# Redesigning a nanobody against a PepSY domain-containing protein

The target is a PepSY domain-containing protein from *Cereibacter changlensis*.

Target sequence: MRVMATNALLAATLASAAWAGADCVAPMADWQPRAMVETIAAAQGWRIGRLHVDDGCYEIDGWDSEGREVEITLDPATLAVVEIDYEDHQRRPRK

Starting nanobody, numbered sequentially along the chain: DVQLVESGGGLVQPGGSLRLSCAASESISNIKLLAWYRQGPGEQRELVAVILNTGSTNYADSVKGRFTISRDNAKNMVYLLMSNLRPEDTAVYYCNRINREPWGQGTQVTVSS

Predicted complex (target, then binder):
């Protein structure tokens, strides 16, 4: 008889949905300035709606070069893209 | 699809200087931002310097005042002039349009006595 660890699977699925965002650990002394982030976004064709810090990472809420609504998570020291989440739900800015 | 090929790496003593070159396969005149990255042993690739098509530059704090990025649009070249090199600058250096695949082979810089 196989006893499946369904509780582990359930815990994993619920937890993964809640923290799909990335964690960054670079000390603040190593962070690139926000102006560098803004410069890179402009060059990539990303439009920034909001630039903020979440879980130790830079996060851009905005639109990519094709106009798709995105959340872009960047490592604050390397500015490597950690994650891009495409969003189509979104808080419409106003109709 | 611009290909970027790095060169100019080598072995240099602490305090020394080295100039890296990045040759582009196509015109870079319309490329708004070009960058140098580096990756040390067992480390993540990190951004070192950026240069815009306007000539504006930005640097990581760890290299500011020692490294100079430049671009020559007529020759389709990007350069990184490194001065006062330190052992912690040892890495493979990459030229890129900001974290875009594919990455080049890179060029190894080793700073050691």
């Amino acid at each position: 008889m196989r006893v499946m660890a369904t509780n582990a699977l359930l815990a994993a699925t619920l937890a993964s949905a809640a923290w799909a965002g990335a964690d960054c650990v670079a000390p603040m002394a190593d962070w690139q300035p926000r102006a560098m982030v803004e410069t890179i976004a402009a060059a990539q064709g990303w439009r920034i709606g909001r630039l903020h810090v979440d879980d130790g990472c830079y996060e851009i809420d905005g639109w990519d070069s094709e106009g798709r609504e995105v959340e872009i998570t960047l490592d604050p020291a390397t500015l490597a893209v950690v994650e891009i989440d495409y969003e189509d739900h979104q808080r419409r800015p106003r109709k | 699809d611009v290909q970027l090929v790095e060169s100019g790496g080598g072995l240099v003593q602490p305090g020394g200087s080295l100039r890296l070159s990045c040759a582009a396969s196509e015109s870079i005149s319309n490329i708004k931002l070009l960058a140098w990255y580096r990756q040390g042993p067992g480390e993540q690739r990190e951004l070192v310097a950026v240069i815009l098509n306007t000539g504006s530059t930005n640097y990581a704090d760890s290299v500011k005042g020692r490294f100079t990025i430049s671009r020559d649009n007529a020759k389709n070249m990007v350069y990184l002039l490194m001065s006062n090199l330190r052992p912690e600058d040892t890495a493979v250096y990459y030229c890129n349009r900001i974290n875009r695949e594919p990455w080049g082979q890179g060029t190894q810089v080793t700073v050691s006595s």

All structures and binding outcomes here are computed predictions, with no measurements behind them.

## Side chains across the three CDRs

Round 1 makes p.Leu33Asn in the binder's CDR1. The starting design cannot be placed reliably on the target, so Leu33 has no known partners. The variant is a poorer predicted binder, and its placement is also uncertain. Trading a hydrocarbon side chain for an amide may cost a useful nonpolar surface.

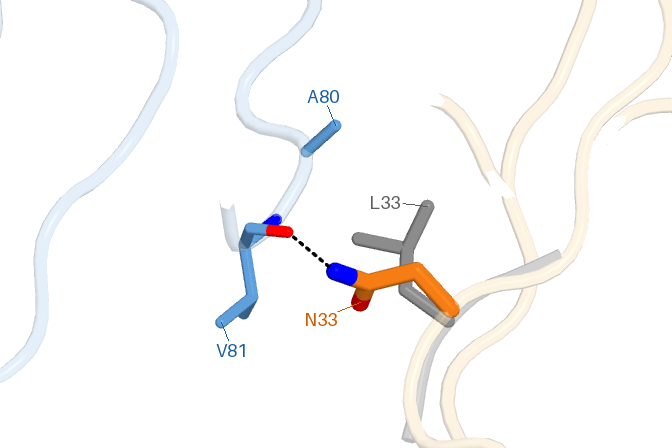
The p.Leu33Asn site near target Ala80 and Val81, with the old binder overlaid on the new pose; in close-ups the old side chain is gray, the new one orange and target residues blue. Here and below, any dashes link polar atoms that lie close in one sampled model; the text counts only contacts that most of the models share.

Round 2 returns to the starting design with p.Val50Leu + p.Arg97Ile, in CDR2 and CDR3, where neither old residue has assignable contacts. The pair is expected to hurt. One substitution adds bulk and the other removes a positive charge, but with the complex still unsettled, neither can be singled out.

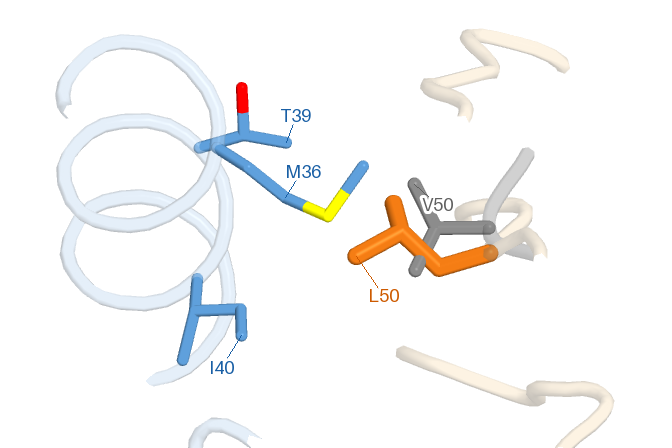
The p.Val50Leu site with target Met36, Thr39 and Ile40.

In round 3, p.Tyr59Met + p.Arg100Ser replaces a CDR2 aromatic and a CDR3 arginine, both without established partners. This variant is inferior by the score. No dependable interface emerges to show whether losing the ring or the charge matters more.

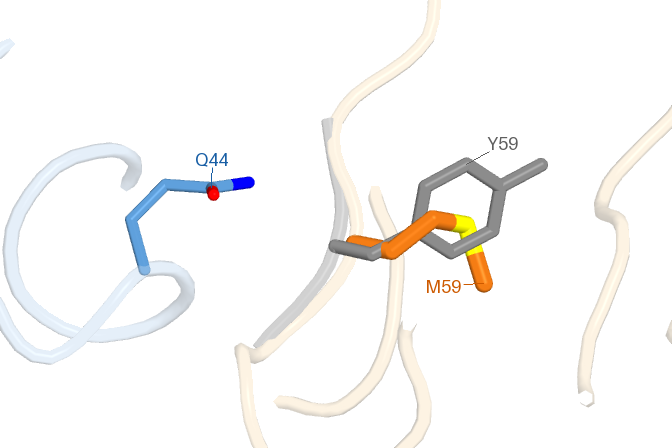
The p.Tyr59Met site and target Gln44, with the old binder overlaid on the new pose.

Round 4 combines p.Val50Thr + p.Ile98Leu, again at residues whose contacts are unknown. The result is a poorer predicted binder with no trustworthy pose. Threonine puts a hydroxyl where valine has a methyl, and leucine moves the branch in the side chain, but this round alone cannot separate their effects.

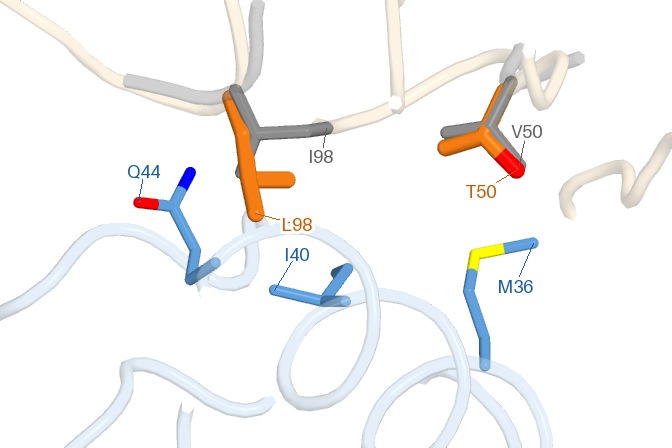
The p.Val50Thr + p.Ile98Leu sites with target Met36, Ile40 and Gln44.

Round 5 revisits the unplaced CDR1 leucine with p.Leu33Met, which is expected to hurt. The pose stays uncertain. Since methionine is also hydrophobic, nonpolar character alone seems insufficient here, and leucine's branched, less flexible shape may matter.

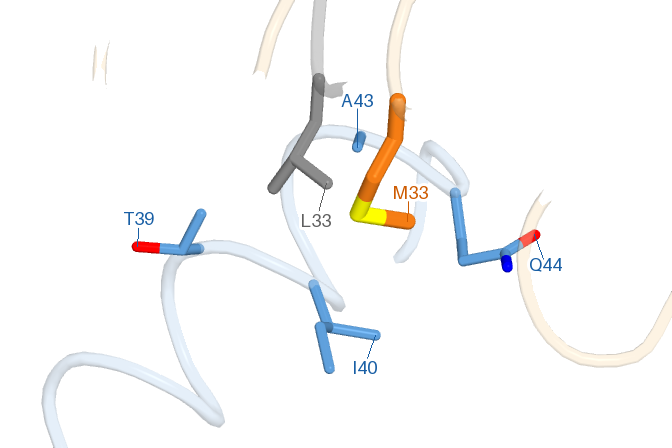
The p.Leu33Met site with target Thr39, Ile40, Ala43 and Gln44.

Round 6 puts a ring at the same position with p.Leu33Phe. By the score it is inferior to the starting design, and its contacts cannot be assigned. Leucine now outranks a polar, a flexible and an aromatic replacement, which suggests a preference for its particular size and shape.

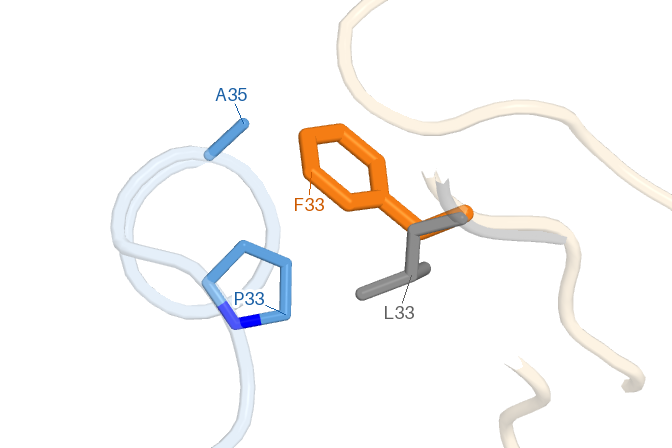
The p.Leu33Phe site near target Pro33 and Ala35, with the old binder overlaid on the new pose.

Round 7 tests p.Tyr59Thr alone, shortening a CDR2 residue with no known target partner. It gives a poorer predicted binder that remains hard to place. The tyrosine might support the nanobody's own structure, though no contact evidence explains the loss.

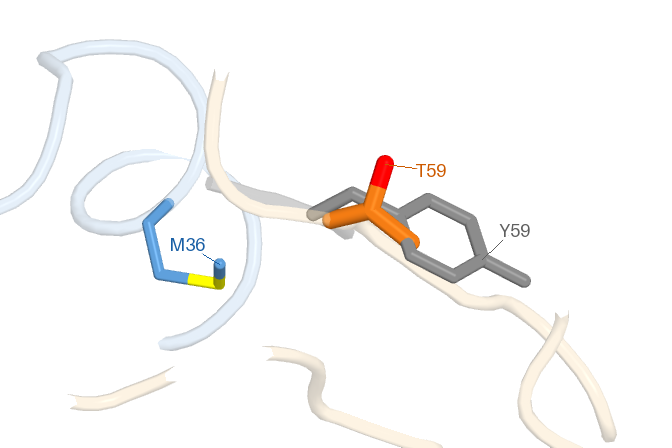
The p.Tyr59Thr site and target Met36, with the old binder overlaid on the new pose.

In round 8, p.Ile98Val trims one carbon from a CDR3 side chain whose partners are undefined. The substitution is expected to hurt. There is still no reliable pose, so a loss of hydrophobic reach is only a guess at the cause.

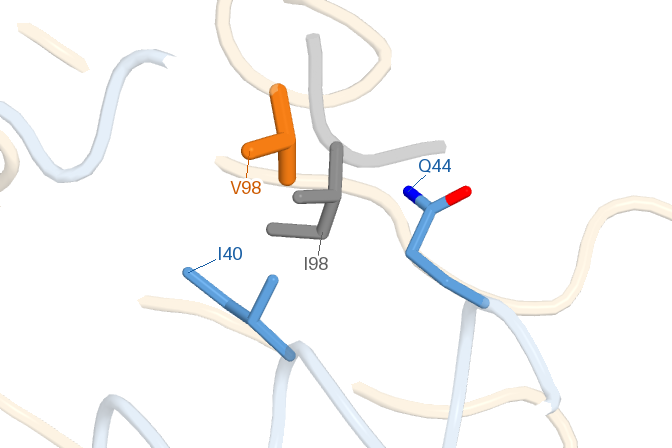
The p.Ile98Val site with target Ile40 and Gln44.

Round 9 makes p.Asn58Ile in CDR2, where the asparagine has no assignable contacts. This design is inferior by the score and does not settle on the target either. A bulky, branched hydrophobe may be awkward at this position.

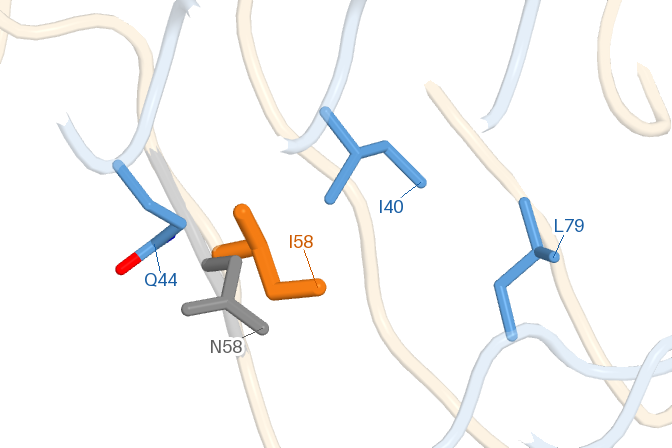
The p.Asn58Ile site near target Ile40, Gln44 and Leu79, with the old binder overlaid on the new pose.

Round 10 brings a positive charge to the unplaced CDR2 tyrosine with p.Tyr59Arg. Predicted binding is essentially unchanged, and the starting design is kept. The pose remains doubtful, but the ring is evidently replaceable, perhaps because arginine is also large and has a flat, polar end.

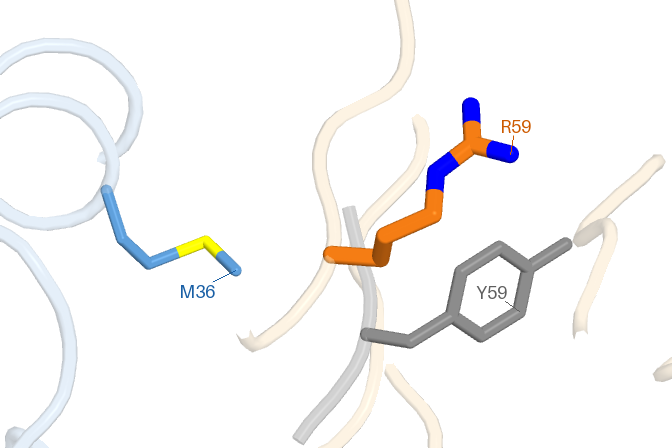
The p.Tyr59Arg site with target Met36.

Round 11 takes p.Ile98Leu by itself, with the isoleucine's partners still unknown. This is a better predicted binder and becomes the best design so far. The complex now has a credible pose, in which binder Leu98 rests against Ile40 and Gln44 of a target helix. Leucine branches farther from the backbone than isoleucine or valine, which may let it meet that surface more snugly. Round 4 differs only by also carrying p.Val50Thr, so the threonine appears responsible for that loss.

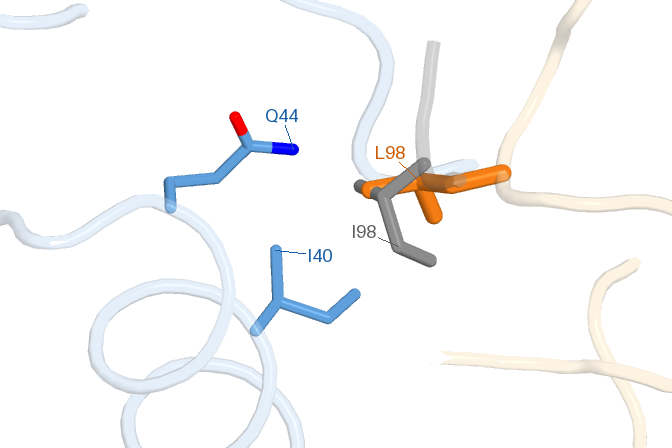
The p.Ile98Leu site with target Ile40 and Gln44.

## CDR2 along the target helix

Round 12 adds p.Leu52Tyr to the Leu98 design, in which binder Leu52 lies against target Thr39. The variant is a far poorer predicted binder, and the well-defined pose is lost. A likely reason is that the rigid ring needs more room than the helix leaves.

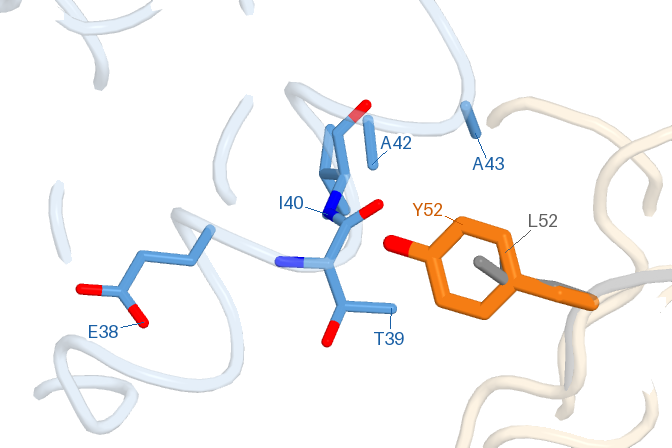
The p.Leu52Tyr variant overlaid on the earlier pose, with target Glu38, Thr39, Ile40, Ala42 and Ala43.

Round 13 replaces that same leucine, the neighbor of target Thr39, with p.Leu52Phe. This too is expected to hurt badly, and the nanobody again cannot be placed with confidence. Phenylalanine lacks tyrosine's hydroxyl, so the shared aromatic bulk is the probable obstacle.

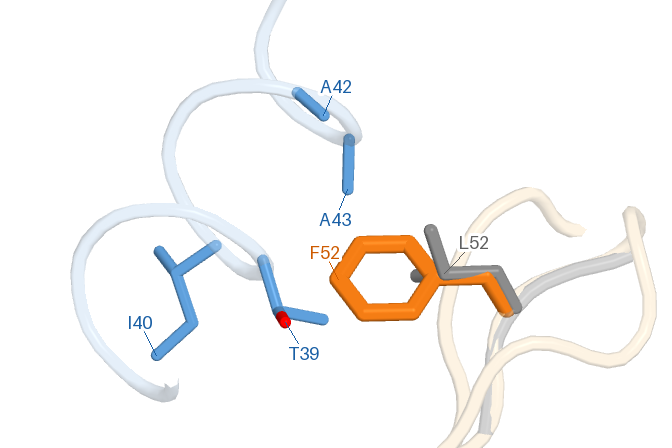
The p.Leu52Phe variant overlaid on the earlier pose, with target Thr39, Ile40, Ala42 and Ala43.

Round 14 makes p.Asn58Ala + p.Asn99Asp. Binder Asn58 hydrogen-bonds to target Thr39 and the backbone of Ala35 while leaning on Met36. Binder Asn99, in CDR3, grazes the target loop at Thr78, Leu79 and Ala80. The variant is about level by the score and is not carried forward. Ala58 loses the hydrogen bonds but sits against Met36 and Thr39, and Asp99 only brushes Ala80. Those bonds may be dispensable, although the two substitutions could offset each other.

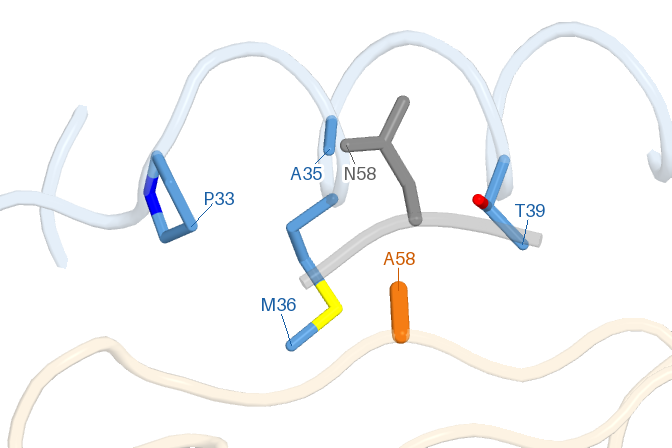
The p.Asn58Ala site with target Pro33, Ala35, Met36 and Thr39.

Round 15 applies p.Leu52Ala + p.Asn58Ser to the Leu98 design, changing the leucine that touches target Thr39 and the asparagine that engages Ala35, Met36 and Thr39. The pair is superior by the score, and both join the best design so far. Ala52 has only a glancing contact with target Ala43. Ser58 lies against Met36 and hydrogen-bonds to its backbone, while binder Leu33 gains a contact with target Gln44. Smaller CDR2 side chains may let the helix seat more closely, consistent with the aromatic results at position 52, but neither substitution is tested alone.

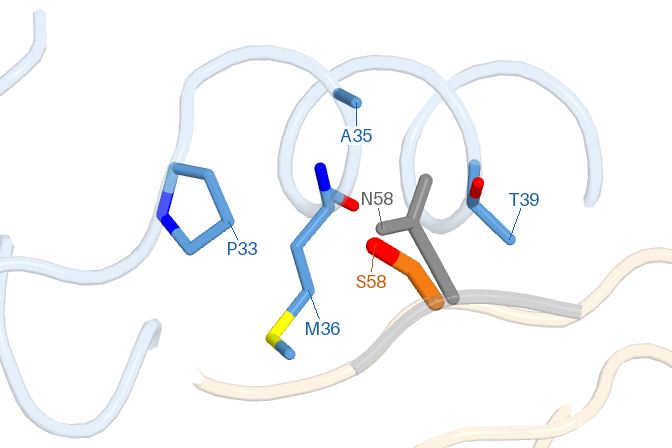
The p.Asn58Ser site with target Pro33, Ala35, Met36 and Thr39.

## The far end of CDR3

Round 16 adds p.Glu101Gly, removing a binder side chain that makes no persistent contact with the target. The result is a far better predicted binder, and the substitution is kept. Gly101 makes no steady contact either, but nearby Asn99 gains a hydrogen bond to the backbone of target Leu79. The effect looks indirect: glycine's backbone freedom, or the loss of a negative charge, may let CDR3 settle against the target loop.

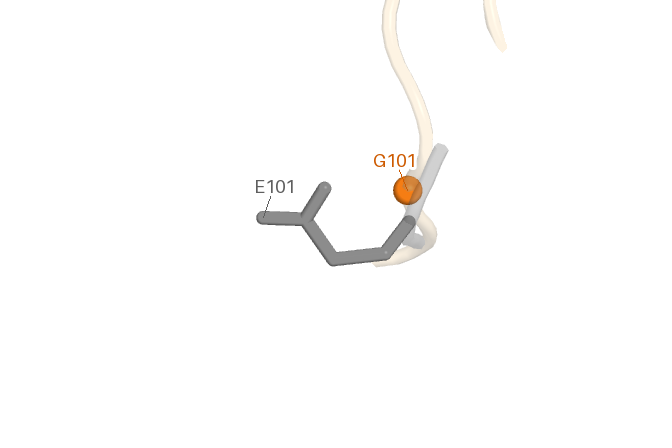
The p.Glu101Gly site, with no target residue close enough to be drawn.

## The assembled interface

The best design overall carries p.Leu52Ala + p.Asn58Ser + p.Ile98Leu + p.Glu101Gly. It is a far better predicted binder than the starting nanobody, and its interface is modelled with confidence.

Its sequence: DVQLVESGGGLVQPGGSLRLSCAASESISNIKLLAWYRQGPGEQRELVAVIANTGSTSYADSVKGRFTISRDNAKNMVYLLMSNLRPEDTAVYYCNRLNRGPWGQGTQVTVSS

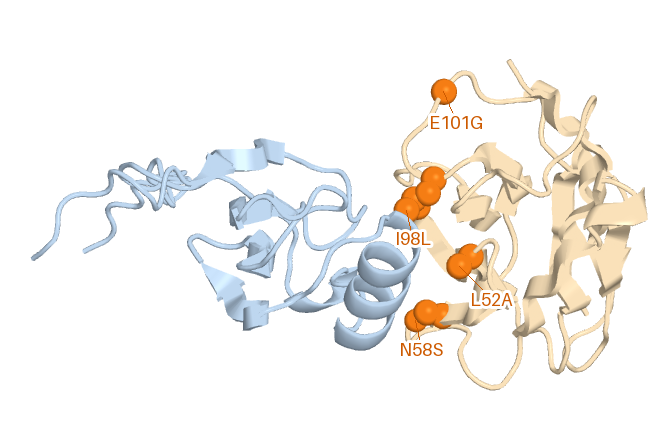
The whole final complex, with the target pale blue, the binder pale orange and side chains that differ from the start as orange spheres.

## What this target wants from a binder

The predictions favor aliphatic side chains over the target helix face formed by Met36, Thr39, Ile40, Ala43 and Gln44. Binder Leu33 covers Ile40, Ala43 and Gln44, and Leu98 also meets Ile40. Leucine fares best among the residues tried at both positions. Binder Val50 and framework Leu47 lie against target Met36.

Hydrogen bonds secure the edges of the modelled interface. Binder Ser58 bonds to the backbone of target Met36 and touches Thr39, the backbone of Leu47 bonds to target Gln32, and Asn99 bonds to the backbone of target Leu79 while resting on Ala80. The predictions favor Ala52 and Ser58 as a compact pair, and glycine over glutamate at 101, even though that position makes no steady contact.

The clearest thing to avoid is an aromatic ring at binder position 52. The predictions also disfavor threonine at 50, isoleucine at 58, threonine at 59, valine at 98, and asparagine, methionine or phenylalanine at 33. Those comparisons involve uncertain poses, so their structural explanations are more tentative.